# Nanobody substitutions at the interface with a DUF3284 protein

The target was a DUF3284 domain-containing protein from Schleiferilactobacillus.

Target sequence: MEIKETLNVPVKYLWHNILKSVLYDARKETGKPLTETQLTGLKYTKTFSNHQQATLQILTVEPEQEYAYTTTTARNAYTVRYVLTPAGDGKTTVVYTEKIDSKGGLQKANDFITSILLGWQRKRGFKKMLKQMEETYQQA

Starting nanobody, numbered sequentially: QLQLVESGGGLVQAGGSMRLSCAASRNFFFNYMGWHRQAPGKQRELVAKIEYGIINYADSVKGRFTISRDNTKNTVYLQMNSLKVEDTAVYYCAAIPLFTKSTYWGQGTQVTVSS

Here is the predicted structure of the unmutated complex.
């Protein structure tokens, strides 16, 4: 899944919101007082309520440019990437990508059709949340 | 600090209505806000969620409960109508920040439905 959106906010504002969330999550899950420079390559485990575990690994933390991570479960690996590009006039283009590396193949045909429909709804919802962030900036 | 503050719980008679609220820290953006509940001796279960603007309900509450969200206040609501004794539980707010997949939980609020 890929989403491209141009927002009427500076790149520093988007990066600040990304970094704030990433640092909060990493600090809470590890119990360590981590800083931005300690994030690239960081790996930590999450345990869900059903006792299943996922491993998160931060791949890229490039200030004001790129954030990427992988979440690995027993059956799937999910790679998420945010790429930020200044678009002139105080605007920023964000490209969000989500890649699923599943080798199971148990649900290919019907899951593909359902994934396309859910993908459109998820894209709309994600864009709406980015616009909410834009509105918050403009009201400050 | 990320905080989730639930309110609105309490005692209500069967057939009655109750509205829960959960206010999340306004300096975060969330792609998920929802309600889960835990009855005594049972595991925590999903009640209702809004994920990327998509609403889902547990089958046991469809048609009786309504979830809504005010994005400007980072607040999610659960309107519970036609309450049953089996709806008695601690109700927990859950949220996931936009740029992570970590679920954060509130402290919970008790809902007790008397016959």
């Amino acid at each position: 899944m890929e989403i491209k959106e141009t927002l009427n906010v500076p790149v520093k504002y988007l990066w600040h919101n990304i970094l704030k969330s990433v640092l909060y999550d990493a600090r809470k899950e590890t119990g360590k007082p981590l800083t931005e420079t300690q994030l690239t390559g960081l790996k930590y485990t999450k345990t869900f309520s059903n006792h299943q575990q996922a491993t998160l690994q931060i791949l890229t933390v490039e200030p004001e440019q790129e954030y990427a991570y992988t979440t690995t479960t027993a059956r799937n690996a999910y790679t998420v990437r945010y790429v930020l590009t200044p678009a002139g006039d105080g605007k920023t283009t964000v490209v969000y990508t989500e890649k699923i590396d599943s080798k199971g193949g148990l649900q290919k045909a019907n899951d593909f059709i359902t994934s396309i429909l859910l993908g459109w709804q998820r894209k709309r919802g994600f864009k709406k949340m980015l616009k909410q962030m834009e509105e918050t900036y403009q009201q400050a | 600090q990320l905080q989730l503050v639930e309110s609105g719980g309490g005692l209500v008679q069967a057939g009655g209505s109750m509205r829960l609220s959960c206010a999340a820290s306004r300096n975060f953006f969330f792609n998920y806000m929802g309600w889960h509940r835990q009855a005594p001796g049972k595991q925590r279960e999903l009640v209702a969620k809004i994920e990327y603007g998509i609403i889902n309900y547990a089958d046991s509450v469809k048609g009786r409960f309504t979830i809504s969200r005010d994005n400007t206040k980072n607040t999610v609501y659960l309107q519970m109508n036609s309450l049953k004794v089996e709806d008695t539980a601690v109700y927990y707010c859950a949220a996931i920040p936009l740029f992570t997949k970590s679920t954060y939980w509130g402290q919970g609020t008790q809902v007790t439905v008397s016959s």

All structures and binding outcomes described here were computed rather than measured.

## CDR3 and CDR1 against the target helices

With Phe99Met in CDR3, the complex was predicted to be far less stable than with the starting design, the first template. Phe99 had packed against target Asn17, Ile18, Ser21, Tyr82 and Met133, whereas the mutant could not be placed reliably on the target. A flexible methionine probably could not stand in for the broad, rigid ring.

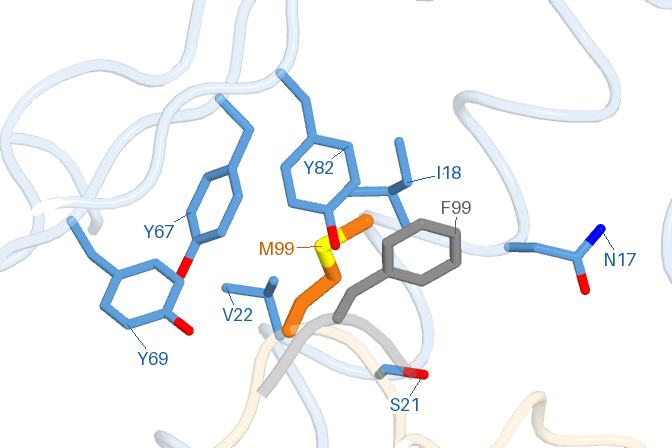
Phe99Met, with the old side chain in gray, the new one in orange and target residues, including Asn17, Ile18 and Tyr82, in blue. Dashes in these pictures mark polar contacts in a single prediction; only those that persist from model to model count as bonds in the text.

The predicted effect of Asn31Ser, in CDR1, on binding was favorable. Asn31 had made no consistent target contact, and serine only grazed target Met129, so the contacts did not explain the gain. This mutant became the template.

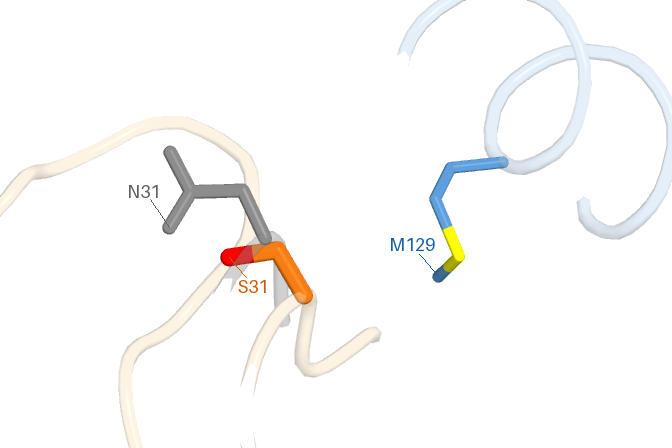
Asn31Ser with target Met129.

The Phe28Ile mutant's affinity was estimated to be far lower than the template's. In CDR1, Phe28 had lain across target Lys20, Ser21 and Tyr24, but isoleucine reached only Lys20, suggesting that it was too short to span this helix face. Binder Asn71 and Thr100 also lost their packing against target Gln132 and Val22, respectively.

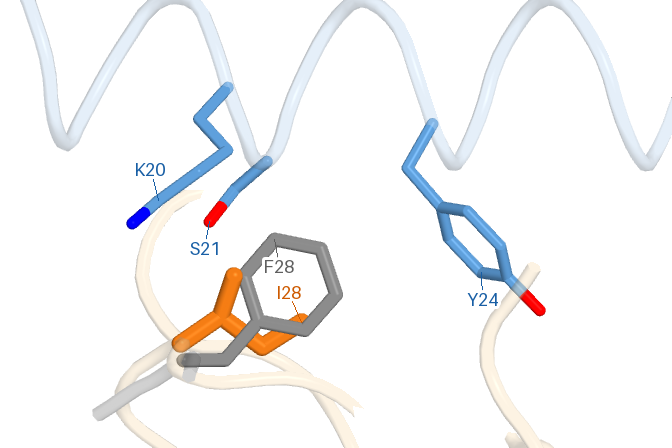
Phe28Ile with target Lys20, Ser21 and Tyr24.

## Along the CDR3 loop

Per the model, Thr103Gln probably boosted affinity. Threonine had formed no lasting contact, while the longer glutamine reached target Ser49. That reach may have helped, although binder Phe28 lost contact with target Ser21. The substitution was carried forward.

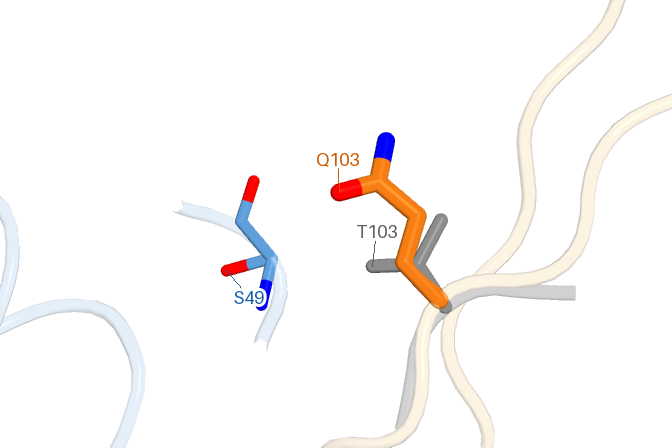
Thr103Gln with target Ser49.

Once the binder acquired Ile96Thr and Lys101Leu, the complex was expected to be more stable. Lys101 had sat near target Arg122, a like charge, whereas leucine packed against target Phe48 and Ile116. Position 96 merely lost a faint contact with target Ser49. Elsewhere, the binder's Leu98 backbone and Ser102 gained hydrogen bonds to target Ser21 and Glu29, respectively, while binder Thr100 let go of target Val22 and Lys46. Trading repulsion for nonpolar packing was a plausible cause, but neither substitution was tested alone. Both entered the template.

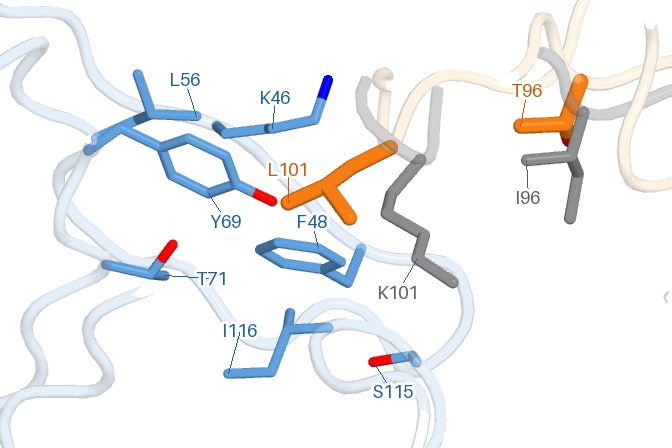
Lys101Leu and Ile96Thr with target residues including Lys46, Phe48 and Ile116.

The computed effect of Leu101Gly on binding was detrimental. Glycine gave up the packing against target Phe48 and Ile116 and only brushed Lys46 and Ser115. This suggested that the leucine did more than remove a charge, though glycine may also have loosened the loop. Leu101 stayed.

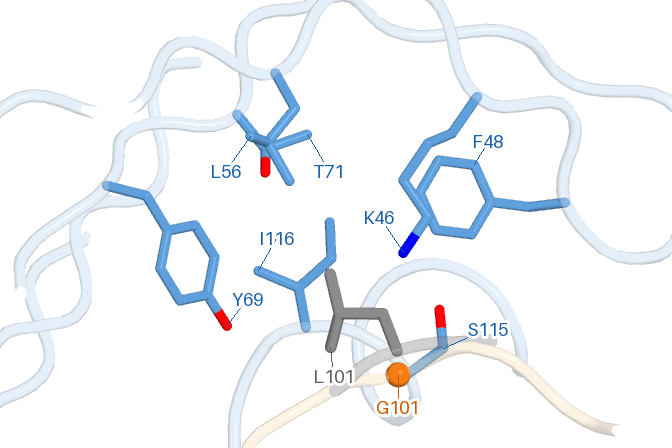
Leu101Gly with target residues including Lys46, Phe48, Ser115 and Ile116.

For Pro97Asp, the estimated affinity was close to the template's. Aspartate turned proline's marginal contact with target Ser21 into a hydrogen bond, but the binder's Leu98 backbone lost its own bond to that serine. Other contacts came and went as well, and the changes may have cancelled out. Pro97 was retained.

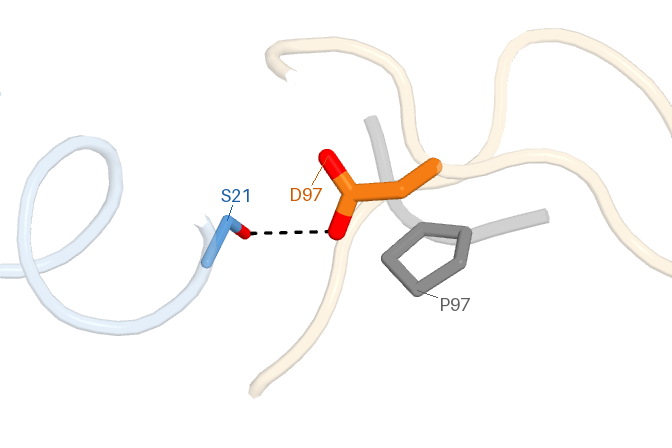
Pro97Asp with target Ser21.

## The nonpolar side chains of CDR1 and CDR3

According to the model, Phe28Asn with Phe99Asn probably lowered affinity sharply. The rings had covered the target helix from Asn17 to Tyr24, along with Tyr82 and Met133, and without them no dependable binding arrangement emerged. Small polar amides presumably could not replace that packing, although their separate effects were unknown.

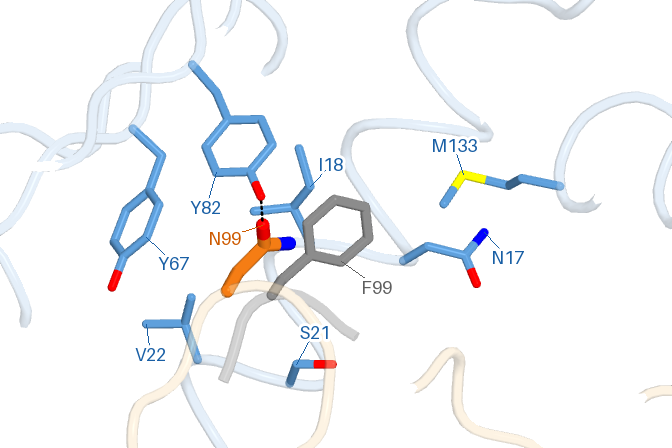
Phe99Asn with target residues including Ile18, Tyr82 and Met133.

With Phe29Val in CDR1, the modelled complex was much less stable. Phe29 had bridged target Asn17 on one helix and Met133 and Thr136 on another, while valine met only Met129 and Met133. Neighboring binder Phe28 also came away from target Ser21 and Tyr24, and the backbone hydrogen bond from binder Leu2 to that tyrosine disappeared. The disturbance thus seemed to spread beyond the substituted position.

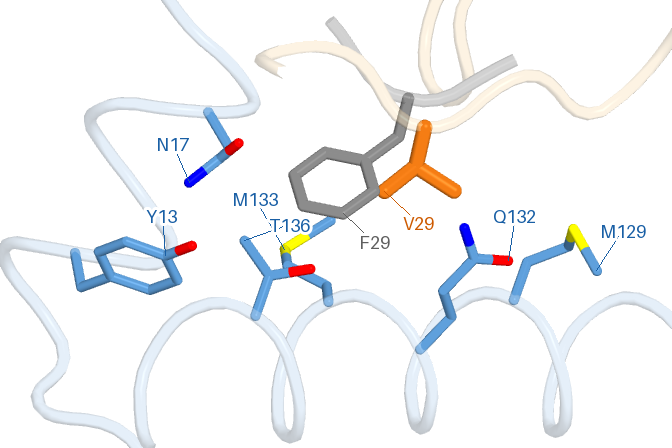
Phe29Val with target residues including Asn17, Met129, Met133 and Thr136.

The joint effect of Ser31Trp and Leu98Tyr on predicted binding was strongly detrimental. Tryptophan found no stable contact where serine had grazed target Met129. Tyr98 kept leucine's packing against target Phe126 and Met129, but hydrogen-bonded to the target Gly125 backbone, and the bond to Ser21 was gone. Binder Tyr52, Leu101 and Tyr104 also lost contacts. The added bulk may have shifted the binder, but neither substitution could be singled out.

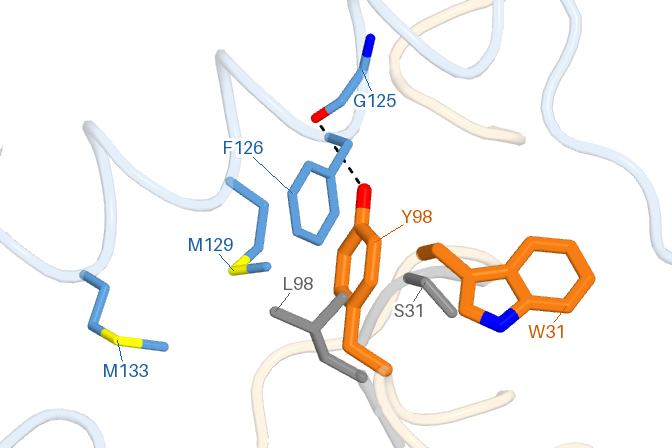
Leu98Tyr and Ser31Trp with target Gly125, Phe126, Met129 and Met133.

The Phe99His mutant's affinity was estimated to be lower than the template's. Histidine hydrogen-bonded to target Tyr69 and Tyr82 and packed against them and target Tyr96, but abandoned phenylalanine's contacts with Asn17, Ile18, Ser21 and Met133. The new polar bonds apparently did not repay the lost packing.

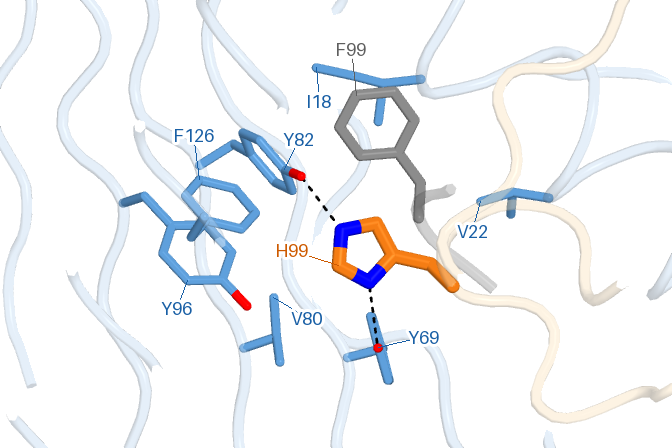
Phe99His with target residues including Tyr69, Tyr82 and Tyr96.

Per the model, Phe29Ser probably reduced affinity. Serine lost target Asn17 and Thr136 and scarcely reached Met133, again pointing to a need for a large side chain. The setback was milder than with valine, perhaps because binder Phe28 held on to target Tyr24 this time.

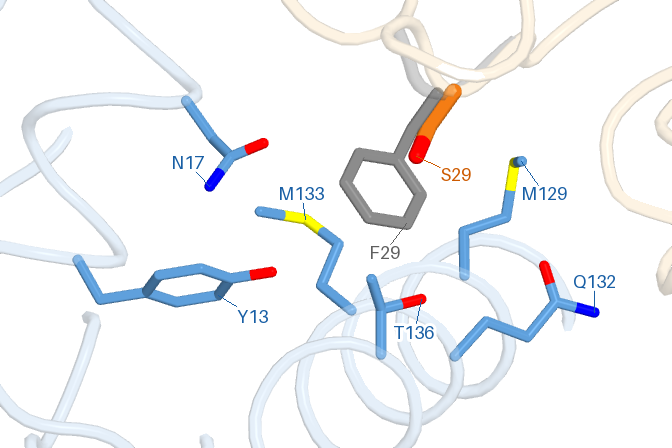
Phe29Ser with target residues including Asn17, Met133 and Thr136.

## CDR3 near target Asp25, and the CDR2 loop

With Ser102Thr in CDR3, the complex was predicted to be about as stable as before. Threonine's hydroxyl preserved the hydrogen bonds to target Asp25 and Lys46 but not the one to Glu29, which therefore appeared dispensable. The template kept serine.

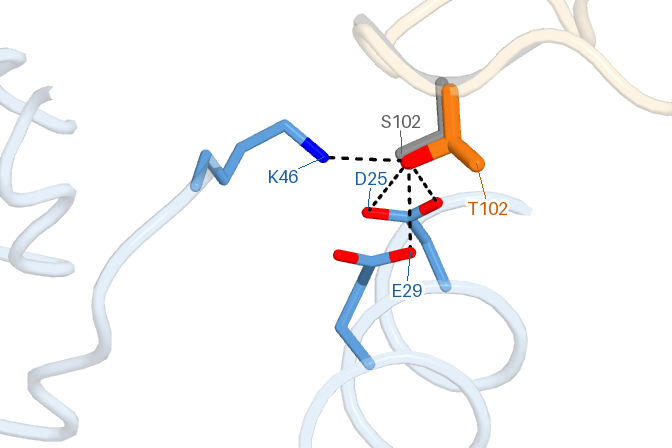
Ser102Thr with target Asp25, Glu29 and Lys46.

The modelled effect of Phe99Gln plus Ser102Gly on binding was highly unfavorable. Like histidine, glutamine hydrogen-bonded to target Tyr69 and Tyr82. It packed against Val22 and Tyr82 but left the ring's other partners behind. Gly102, lacking a hydroxyl, lost the bonds to target Asp25, Glu29 and Lys46. Either loss, or both, could have accounted for the drop.

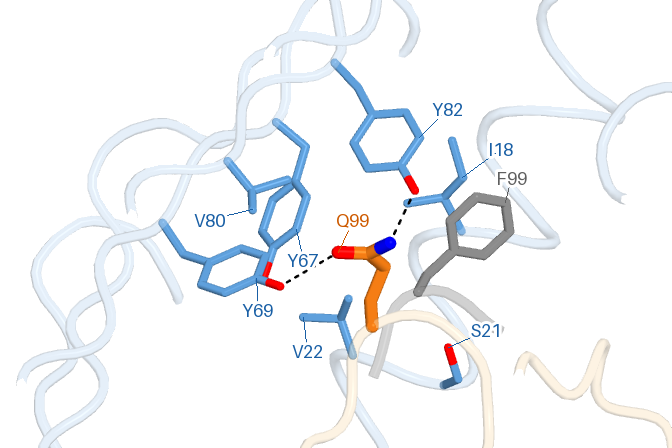
Phe99Gln with target residues including Val22, Tyr69 and Tyr82.

For the mutant combining Tyr52Trp in CDR2 with Ser102Tyr, estimated affinity fell far below the template's. Tryptophan kept tyrosine's contacts with target Leu118, Arg122, Gly125 and Phe126 and added Met129, while binder Leu98 lost both Phe126 and Met129. Tyr102 lay against target Lys28 and Glu29, with only a backbone bond to Asp25 in place of serine's hydrogen bonds. Crowding by either larger ring may have been responsible.

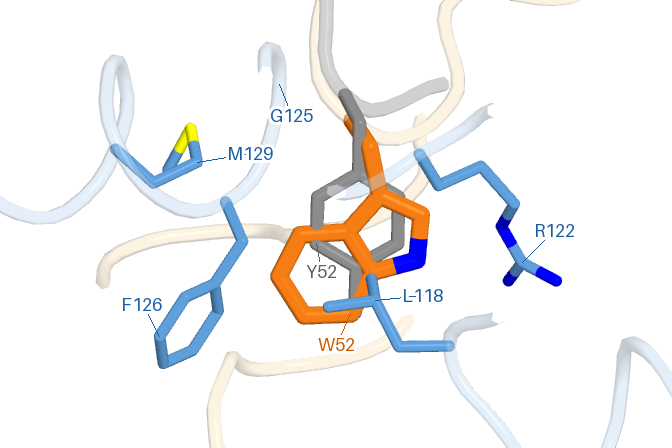
Tyr52Trp with target Leu118, Arg122, Gly125, Phe126 and Met129.

## CDR2 and CDR1 on the helix faces

In the model, Ser31Lys together with Ile54Leu probably weakened binding. Lysine, like serine, only skimmed target Met129, while leucine in CDR2 firmed up a light contact with target Gln121. The binder's Leu98 backbone lost its hydrogen bond to target Ser21, but the contacts at the substituted positions offered no clear explanation.

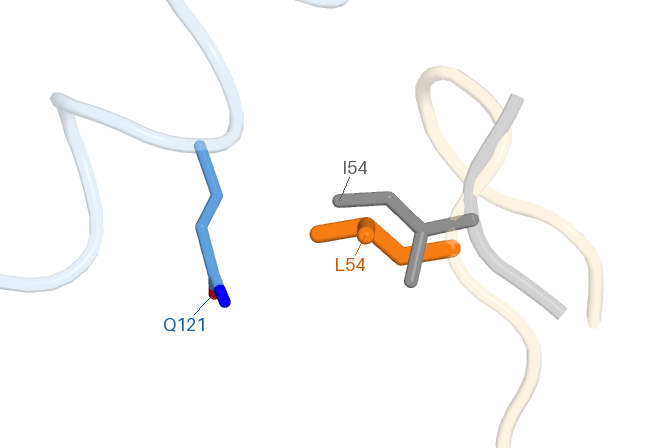
Ile54Leu with target Gln121.

When the binder acquired Phe28Gln, the complex was expected to be far less stable. Glutamine hydrogen-bonded to target Ser21 and still touched Tyr24, but lost Lys20. Binder Leu2 also detached from target Tyr24, and binder Phe99 from target Ser21. As with isoleucine, the result suggested that the ring both covered the helix and supported other contacts.

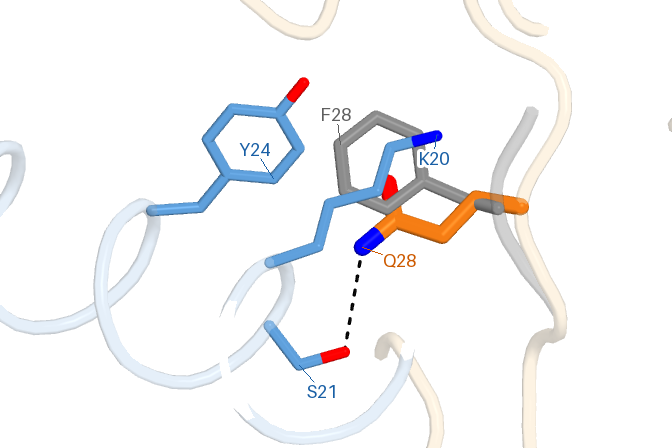
Phe28Gln with target Lys20, Ser21 and Tyr24.

## The whole interface

The best design carried Asn31Ser, Ile96Thr, Lys101Leu and Thr103Gln. It was predicted to bind far better than the starting nanobody, with a confidently modelled interface.

Final sequence: QLQLVESGGGLVQAGGSMRLSCAASRNFFFSYMGWHRQAPGKQRELVAKIEYGIINYADSVKGRFTISRDNTKNTVYLQMNSLKVEDTAVYYCAATPLFTLSQYWGQGTQVTVSS

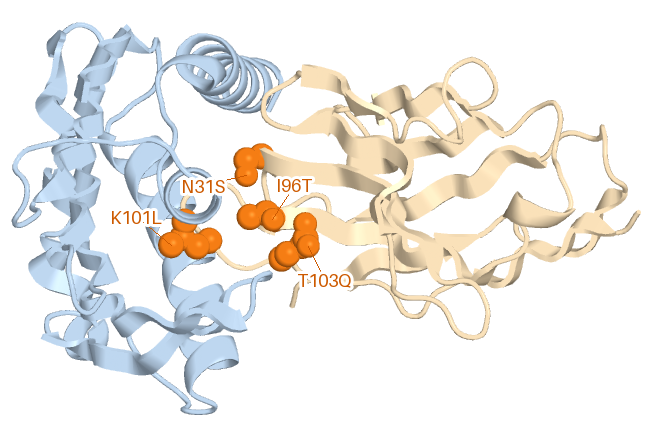
The final complex, with the target in pale blue, the binder in pale orange and side chains that differ from the start as orange spheres.

The predictions favored phenylalanines against the target helices: binder Phe28 on target Lys20, Ser21 and Tyr24, binder Phe29 between target Asn17 and Met133, and binder Phe99 among target Ile18, Tyr82 and Met133. They also favored a nonpolar side chain such as leucine at binder position 101, facing target Phe48 and Ile116, and a small hydroxyl side chain at 102, facing target Asp25 and Lys46. Binder Ser31 and Gln103 were preferred for less evident reasons, since neither held a firm contact in the final complex.

The main changes to avoid, by these predictions, were smaller or more polar replacements for the phenylalanines, even ones that made new hydrogen bonds, and glycine at 101. Binder Tyr52 and Leu98 shared the surface around target Phe126 and seemed best left alone. Bulkier residues there or at binder positions 31 and 102 fared poorly, although they were tested only in paired substitutions.